Designing an antibody Fv against a bacterial DUF6922 domain-containing protein

A tryptophan on a helix was the most distinctive residue of the site on this bacterial DUF6922 domain-containing protein. Hydrophobic side chains and arginines lay around it.

Target sequence: MPEKMYALFWEYDPQTLSLDRDRDLIIGRVLSAAGWDGVRWLLSEFGESALTEWILRSRGKNLSPPRLRFWELVLSLPRSRVDEWLSEPGRKIWEERTAS

Starting Fv: VH: EVQLVESGGGLVQPGGSLRLSCAASGFTDFPIFYHWVRQAPGKGLEWVASIELLNGDKSYADSVKGRFTISADTSKNTAYLQMNSLRAEDTAVYYCARIYFDKKVLHLHDYFYYWGQGTLVTVSS VL: DIQMTQSPSSLSASVGDRVTITCRASQSVSDIEVAWYQQKPGKAPKLLIYSTSNLASGVPSRFSGSRSGTDFTLTISSLQPEDFATYYCQQTSGDPPYTFGQGTKVELK

Backbone model:
């Protein structure tokens, strides 16, 4: 894991995180919070198929609307599925609190 | 079909302020970065500011730090440059630029692929 | 900050000439990448070359880019009438500042 990603894992010692053991944590945090360097790293390290599978399984949990639309485009996610996730009631409340 | 249109330029006195806008239209991709680049009359290109839209990171040339603020409104497909404490040396055509994202070419993110036609800022008493 | 020193500042050439423009990076960083832009009077710059040697979409194959150490070169193999313009290199190593060279004006001889 690149040192540029370490700031995303403030509650851990990042040097102790394993791409095998902590895969879901790493992918989830970087997908939701990383900048362009993290996006490039995820695509290079895991590839589109693994990221697509992960995001479909998680239903885009913890991704902001702009990020979910970004990953929809990059990973060619089904638009109707992403629209469904963005329409969920719990998500609308979260979006209203975090809109800026 | 894709277009970047800058606006908000004009004549302003030293110490004054202007807000530039860069309106994007026709794009189907996510704007990873917006950049501002300026060109003084008869001079070369100078990078001014960038905003990374995934997490809101901003960067500025030393010549404008503390005076200029870049921002963006993704819902309006628009980037902004707030220019305060303007000086004569800020006189330039200001271009807005945007990267082209292609997942096959992961290193292309820093190249200024799309450019607007520019807006002139003149700082003169 | 990486400075880009571009040479020559101007040159005169005829249609059909081979033209070379050099940009030197102030630091020897192995991951430096350079972009090249063309600008005609009253127009915005146009991307020609990205990542040192890759042609941008729609750019004629007479344009090419290369690197030797800290020297980056733009070559026009056979100058055409539409190629009379000013050319800029830009350092694009991922992190700002994204510094430009000072430009090279290519004029009709």
């Amino acid at each position: 894991m690149p040192e540029k990603m370490y700031a995303l894992f403030w509650e851990y010692d990042p040097q102790t995180l394993s791409l095998d053991r902590d895969r879901d944590l790493i992918i989830g945090r970087v997908l939701s919070a990383a900048g362009w360097d993290g996006v490039r790293w995820l695509l290079s390290e895991f590839g589109e198929s693994a990221l697509t599978e992960w995001i479909l399984r998680s239903r885009g949990k913890n991704l902001s609307p702009p990020r979910l639309r970004f990953w929809e485009l990059v990973l060619s996610l089904p638009r109707s599925r992403v629209d469904e996730w963005l329409s969920e009631p719990g998500r609308k409340i979260w979006e209203e609190r975090t809109a800026s | 079909e894709v277009q970047l249109v800058e606006s908000g330029g004009g004549l302003v006195q030293p110490g004054g302020s202007l807000r530039l806008s860069c309106a994007a239209s026709g794009f189907t991709d996510f704007p990873i970065f917006y950049h501002w680049v300026r060109q003084a009359p008869g001079k070369g290109l100078e990078w001014v500011a960038s905003i990374e839209l995934l997490n809101g990171d901003k960067s500025y040339a030393d010549s404008v730090k503390g005076r200029f603020t870049i921002s963006a409104d993704t819902s309006k497909n628009t980037a902004y440059l707030q220019m305060n404490s303007l000086r004569a040396e800020d006189t330039a055509v200001y271009y807005c630029a945007r990267i082209y994202f292609d997942k096959k070419v992961l290193h292309l993110h820093d190249y200024f692929y799309y450019w607007g036609q520019g807006t002139l800022v003149t700082v003169s008493s | 900050d990486i400075q880009m020193t571009q040479s020559p500042s101007s040159l005169s050439a005829s249609v059909g000439d081979r033209v070379t423009i050099t940009c030197r990076a102030s630091q020897s960083v192995s991951d430096i990448e350079v972009a090249w832009y063309q600008q005609k009077p009253g127009k915005a710059p146009k991307l020609l070359i990205y990542s040192t040697s890759n042609l941008a979409s729609g750019v004629p194959s007479r344009f090419s880019g290369s690197r030797s150490g800290t020297d980056f070169t733009l070559t026009i193999s056979s100058l055409q009438p539409e190629d009379f313009a000013t050319y800029y290199c830009q350092q694009t190593s991922g992190d700002p500042p994204y510094t430009f060279g000072q430009g090279t004006k290519v004029e009709l001889k």

Structures and binding effects alike were computed predictions, and nothing was measured. Numbering runs sequentially along each chain; binder residues are marked VH or VL, and unmarked residues belong to the target. At the start, all three VH loops touched the tryptophan, W36, while CDR-H1 and CDR-H2 also met F70. Each step edited the running best and was compared with it.

(1) The first step was VH L106→V + VL T92→D + VL P96→L. The CDR-H3 leucine had rested against L43, and neither CDR-L3 residue had a steady contact. The predicted effect was positive, and all three edits were carried forward. The valine touched both R40 and L43, and new hydrogen bonds linked VH N55 to A33, VH H107 to R40 and VL G94 to K4. A shorter side chain may have let the loop settle closer, although no edit was tested alone.

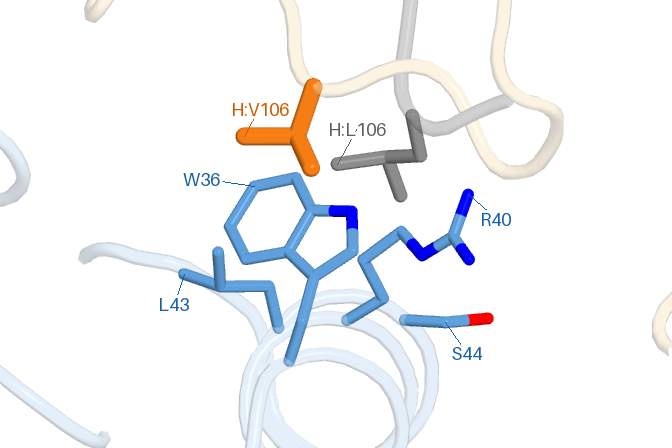
VH L106→V near target W36, R40, L43 and S44, with the old side chain gray, the new one orange and target residues blue. Throughout, dashed lines are the polar contacts of just the one model drawn; the text goes by what most predictions agree on, which may be fewer bonds.

(2) VH T28→D + VH E52→W replaced a CDR-H1 threonine that grazed L73 and a CDR-H2 glutamate that grazed G35 and W36. This variant was expected to be a weaker binder and was dropped. The aspartate found no partner, while the tryptophan lay against G35 and W36. Hydrogen bonds from VH N55 and VH H107 disappeared, perhaps because the bulky ring displaced its neighbours.

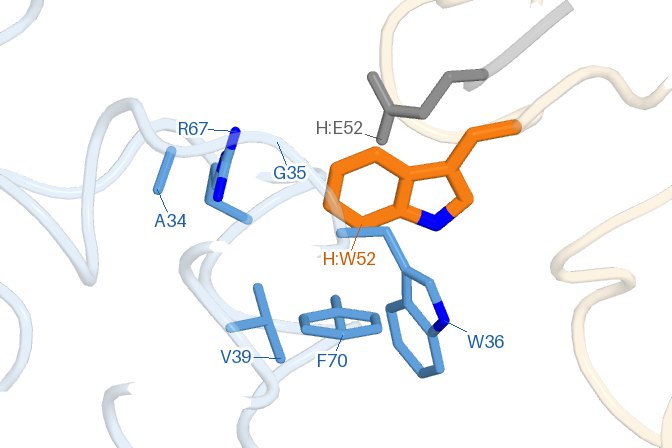
VH E52→W near target G35, W36, R67 and F70.

(3) In VH F30→L + VH I32→F + VH L54→F, all three original residues touched F70, and the latter two also met W36. The predicted effect was negative. VH L30 met L73 in place of F70, VH F32 added V74, and VH F54 traded G35 and W36 for R67. Every side chain remained hydrophobic, suggesting that shape mattered as well.

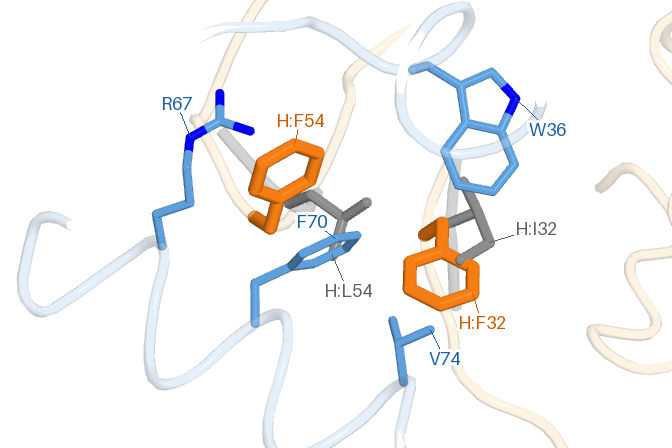
VH L54→F and VH I32→F near target W36, R67, F70 and V74, with the old binder laid onto the new pose.

(4) VH I32→Y + VH F33→L altered adjacent CDR-H1 residues, both touching W36 and the first also F70. A stronger binder was expected, and it became the running best. The new residues kept the same partners, while VH L54 gained R67 and VH V106 gained S44. Moving the ring along by one position may have improved the fit around W36, but the credit belonged to the pair.

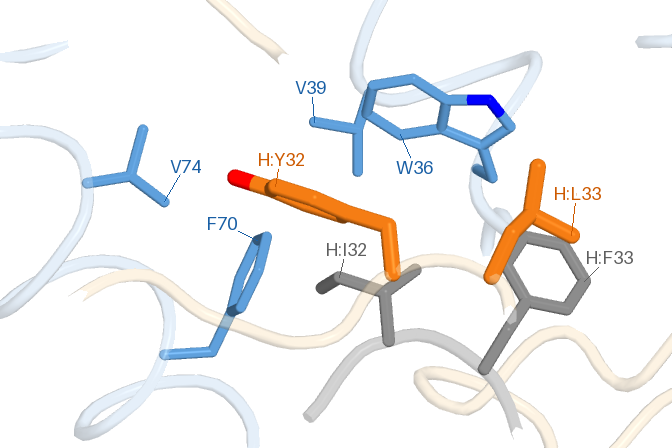
VH I32→Y and VH F33→L near target W36, V39, F70 and V74.

(5) Next came VH Y32→I + VH N55→D + VH K104→G. The tyrosine had contacted W36 and F70, the asparagine had hydrogen-bonded to R67 and the A33 backbone, and the lysine had brushed E48. The predicted effect was strongly negative. Isoleucine kept the tyrosine's partners, and glycine touched nothing. Aspartate formed a salt bridge with R67 but, lacking an amide donor, lost A33. The new charge pair apparently could not offset the other changes.

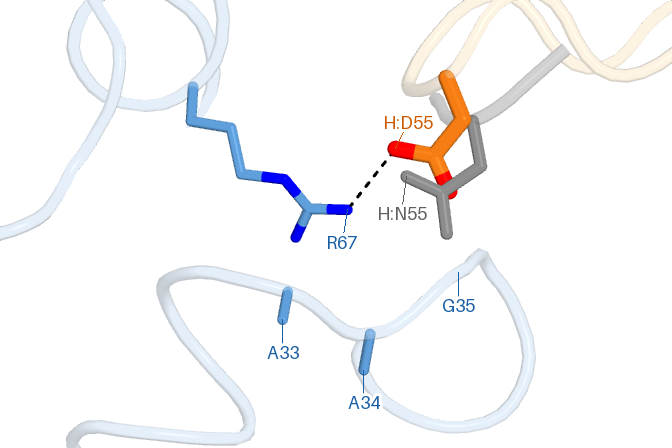
VH N55→D near target A33, A34, G35 and R67.

(6) VH E52→W was then tested alone, replacing a glutamate that now lay against G35 and W36. The result was expected to be a much weaker binder. Tryptophan reached F70 too, but the pose shifted: VH F30 lost F70, VH Y32 lost W36, and VH L54 moved from G35 to P66. The large indole may have been difficult to accommodate here.

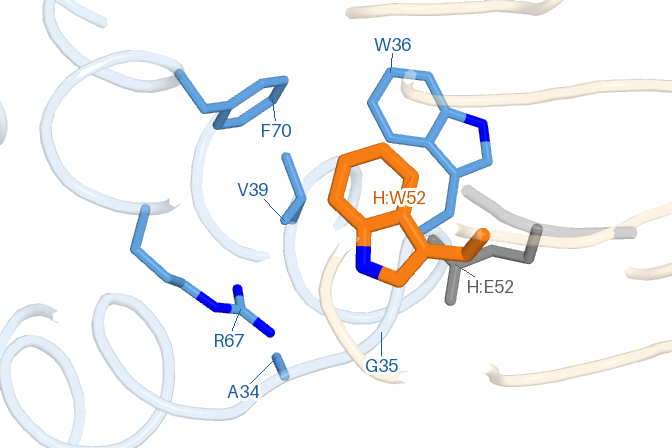
VH E52→W near target G35, W36, V39 and F70.

(7) VL D95→G removed a CDR-L3 aspartate that had paired with K4 at the start but had no steady partner in the running best. The predicted effect was neutral, and the aspartate stayed. Glycine made no contact either, consistent with a peripheral position.

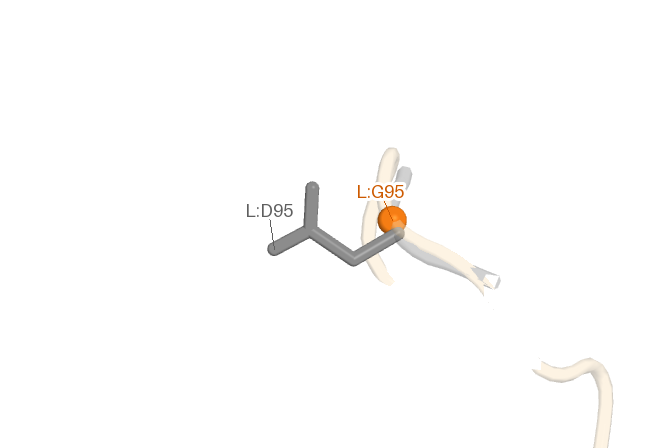
VL D95→G, with no target residue close enough to be drawn.

(8) Of the residues replaced in VH T28→V + VH L33→M + VH D110→W, the threonine had no steady contact and the leucine touched W36. The CDR-H3 aspartate hydrogen-bonded to W36 and formed a salt bridge with R40. A large negative effect was predicted. The pose shifted, neither valine nor methionine engaged the target, and tryptophan merely leaned on W36. Losing both polar links was a plausible cause, though not an isolated one.

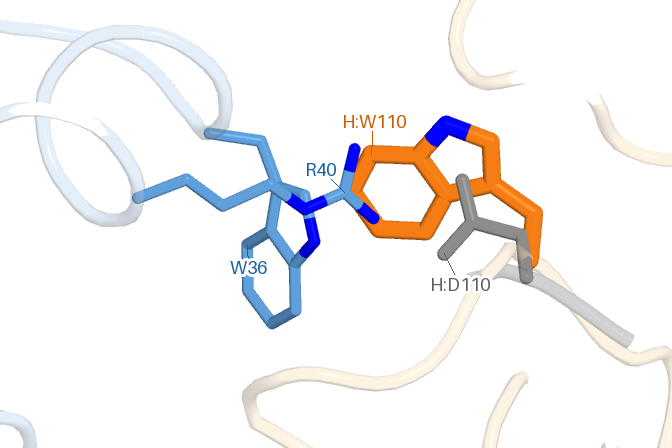
VH D110→W near target W36 and R40, with the old binder laid onto the new pose.

(9) VH Y32→W enlarged the ring that met W36 and F70. The variant was expected to be neither a stronger nor a weaker binder, so tyrosine was retained. Tryptophan additionally reached V39 and V74. The position seemed to have room for either ring, with no reward for the wider contact.

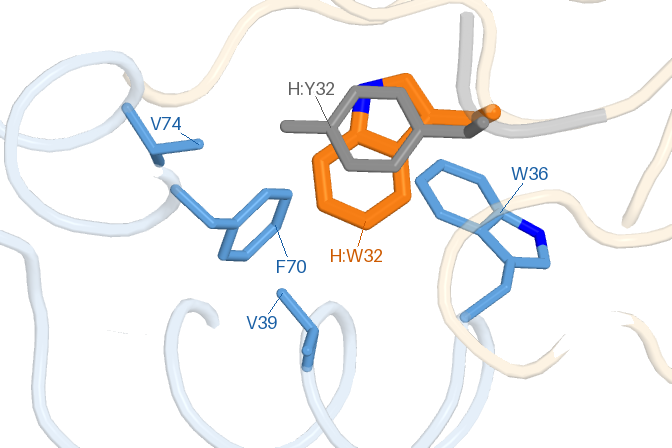
VH Y32→W near target W36, V39, F70 and V74.

(10) VH E52→W + VH V106→I + VH H107→Y changed the glutamate beside G35 and W36, the valine against R40, L43 and S44, and a histidine whose backbone bonded to R40. The predicted effect was markedly negative. Tryptophan gained F70 and a hydrogen bond to the A34 backbone, but the pose shifted with the same losses as in step 6. Isoleucine only skimmed L43 and E48, and tyrosine had no steady contact. The tryptophan could have been sufficient to explain the decline.

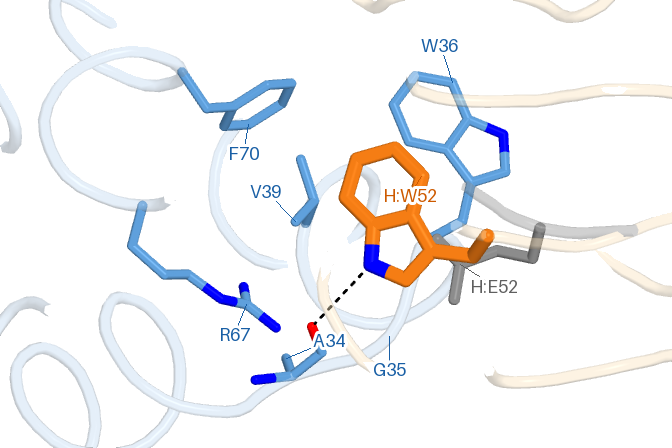
VH E52→W near target A34, G35, W36 and F70.

(11) Before VH E52→V + VH L54→F + VH K104→R, the glutamate met G35 and W36, the leucine met G35, R67 and F70, and the lysine grazed E48. The predicted effect was negligible, and the edits were not kept. Valine touched W36, phenylalanine spread across G35, W36, V39 and F70, and arginine still only grazed E48. Added hydrophobic contact may have balanced the loss of the VH N55 hydrogen bonds.

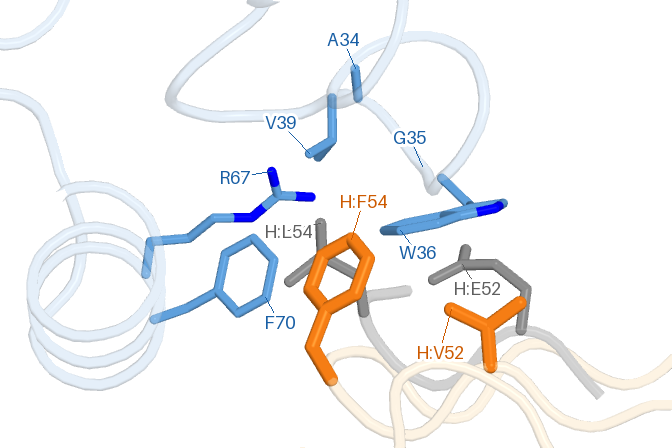
VH L54→F and VH E52→V near target G35, W36, V39 and F70.

(12) VH V106→E + VH L108→W concerned the CDR-H3 valine against R40, L43 and S44, and a leucine that contacted R40 and bonded to it through its backbone. A far weaker binder was expected. Glutamate kept only a hydrogen bond to S44, and tryptophan met W41 instead. Both positions lost R40, suggesting that compact aliphatic side chains suited this helix face better.

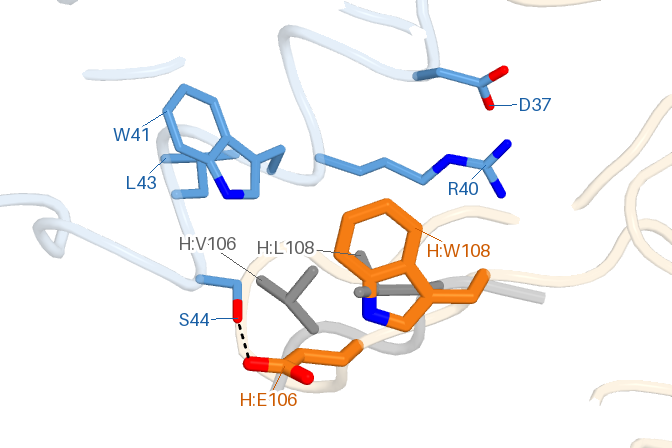
VH L108→W and VH V106→E near target R40, W41, L43 and S44.

(13) VH E52→F placed a phenyl ring where glutamate met G35 and W36. The predicted effect was positive, making this the running best. Phenylalanine touched G35, W36 and F70, and the pose shifted so that VH F30 gained W36, VH Y32 exchanged W36 for L73, and VH L54 moved to P66. A nonpolar ring probably suited this aromatic patch better than a charge. Tryptophan had reached the same partners in step 6, so contacts alone did not explain the difference; its greater bulk might have.

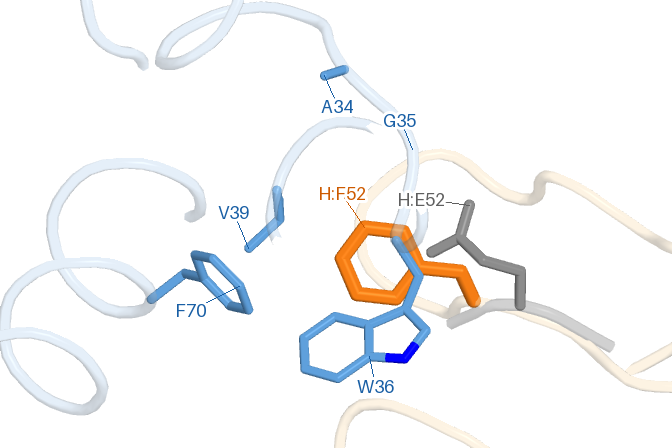
VH E52→F near target G35, W36, V39 and F70.

(14) VH P31→L + VH F52→W + VH H107→G replaced a proline that brushed L73, the new phenylalanine on G35, W36 and F70, and a histidine now resting on W36. This design was expected to be a much weaker binder. Tryptophan added V39 and a bond to the A34 backbone, but leucine had no steady contact and glycine only skimmed L43 and S44. VH F30 lost W36 and F70, which suggested a disrupted aromatic cluster.

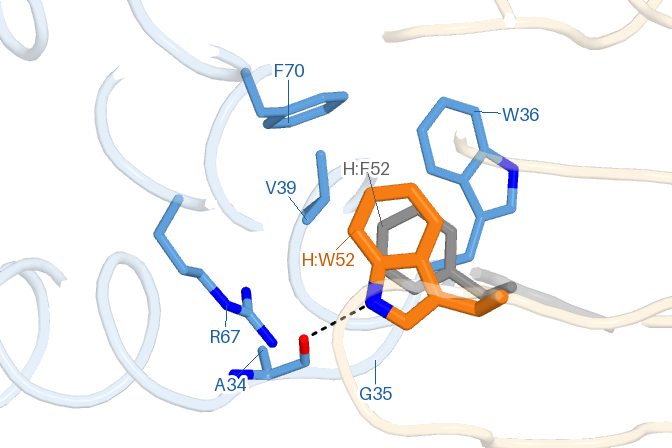
VH F52→W near target A34, G35, W36, V39 and F70.

(15) VH N55→G removed a CDR-H2 side chain that by then only lightly touched A33, A34, G35 and R67. The predicted effect was negative. Glycine made no steady contact, and VH F30 again lost W36 and F70. The asparagine may have helped indirectly, by steadying the loops.

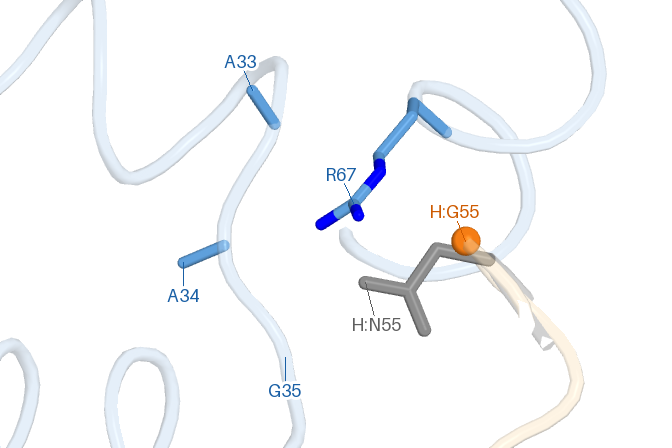
VH N55→G near target A33, A34, G35 and R67.

(16) VH F52→W + VH H107→G + VL G94→L changed the ring on G35, W36 and F70, the histidine on W36, and a CDR-L3 glycine whose backbone bonded to K4. The predicted effect was strongly negative. Tryptophan kept the same partners, VH G107 had none, and VL L94 met R40 in place of K4. VH F30 lost both aromatic partners, as in step 14, pointing tentatively to the shared VH edits.

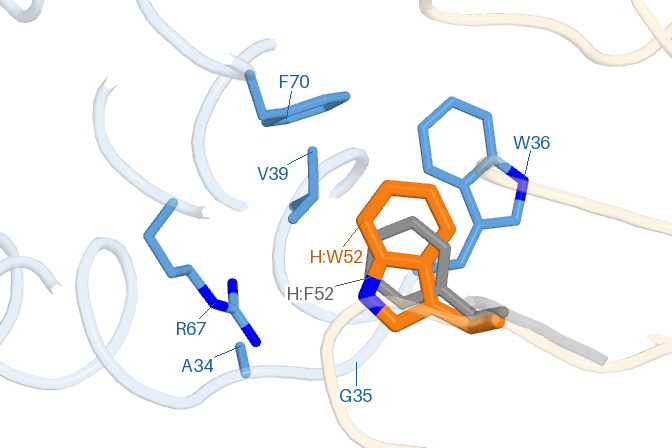
VH F52→W near target G35, W36, V39 and F70.

The best design overall came from step 13 and carried VH I32→Y + VH F33→L + VH E52→F + VH L106→V + VL T92→D + VL P96→L. It was expected to be a far stronger binder than the start, and its interface was predicted with confidence.

Final Fv: VH: EVQLVESGGGLVQPGGSLRLSCAASGFTDFPYLYHWVRQAPGKGLEWVASIFLLNGDKSYADSVKGRFTISADTSKNTAYLQMNSLRAEDTAVYYCARIYFDKKVVHLHDYFYYWGQGTLVTVSS VL: DIQMTQSPSSLSASVGDRVTITCRASQSVSDIEVAWYQQKPGKAPKLLIYSTSNLASGVPSRFSGSRSGTDFTLTISSLQPEDFATYYCQQDSGDLPYTFGQGTKVELK

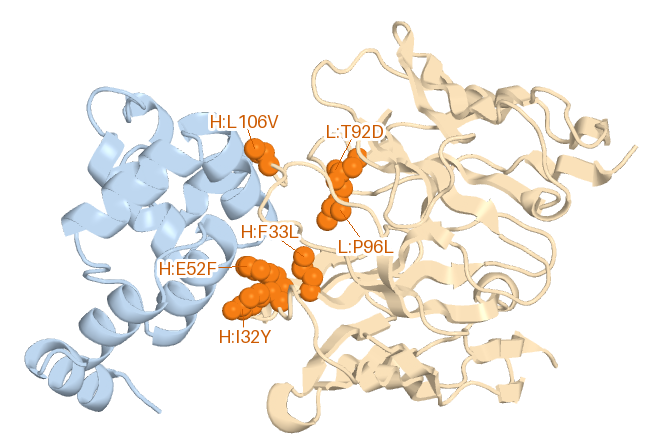
The whole final complex, with the target pale blue, the binder pale orange and side chains that differ from the start as orange spheres.

The predictions favored a hydrophobic, largely aromatic enclosure for W36 and F70, built from VH F30, VH Y32, VH L33, VH F52, VH L54, VH I99, VH F101 and VH H107. Phenylalanine at VH 52 was the only edit predicted to help on its own, while VH 32 accepted tyrosine or tryptophan. They also favored compact aliphatic residues at VH 106 and VH 108, near L43 and S44, and asparagine over glycine at VH 55. In the final model, VH D110 hydrogen-bonded to W36 and joined VL D92 in pairing with R40, while VL G94 and the more dispensable VL D95 met K4.

The clearest thing to avoid was tryptophan at VH 52, present only in designs predicted to be weaker. On the less direct evidence of combined edits, the predictions also disfavored charge at VH 106, glycine at VH 107 and tryptophan at VH 108 or VH 110.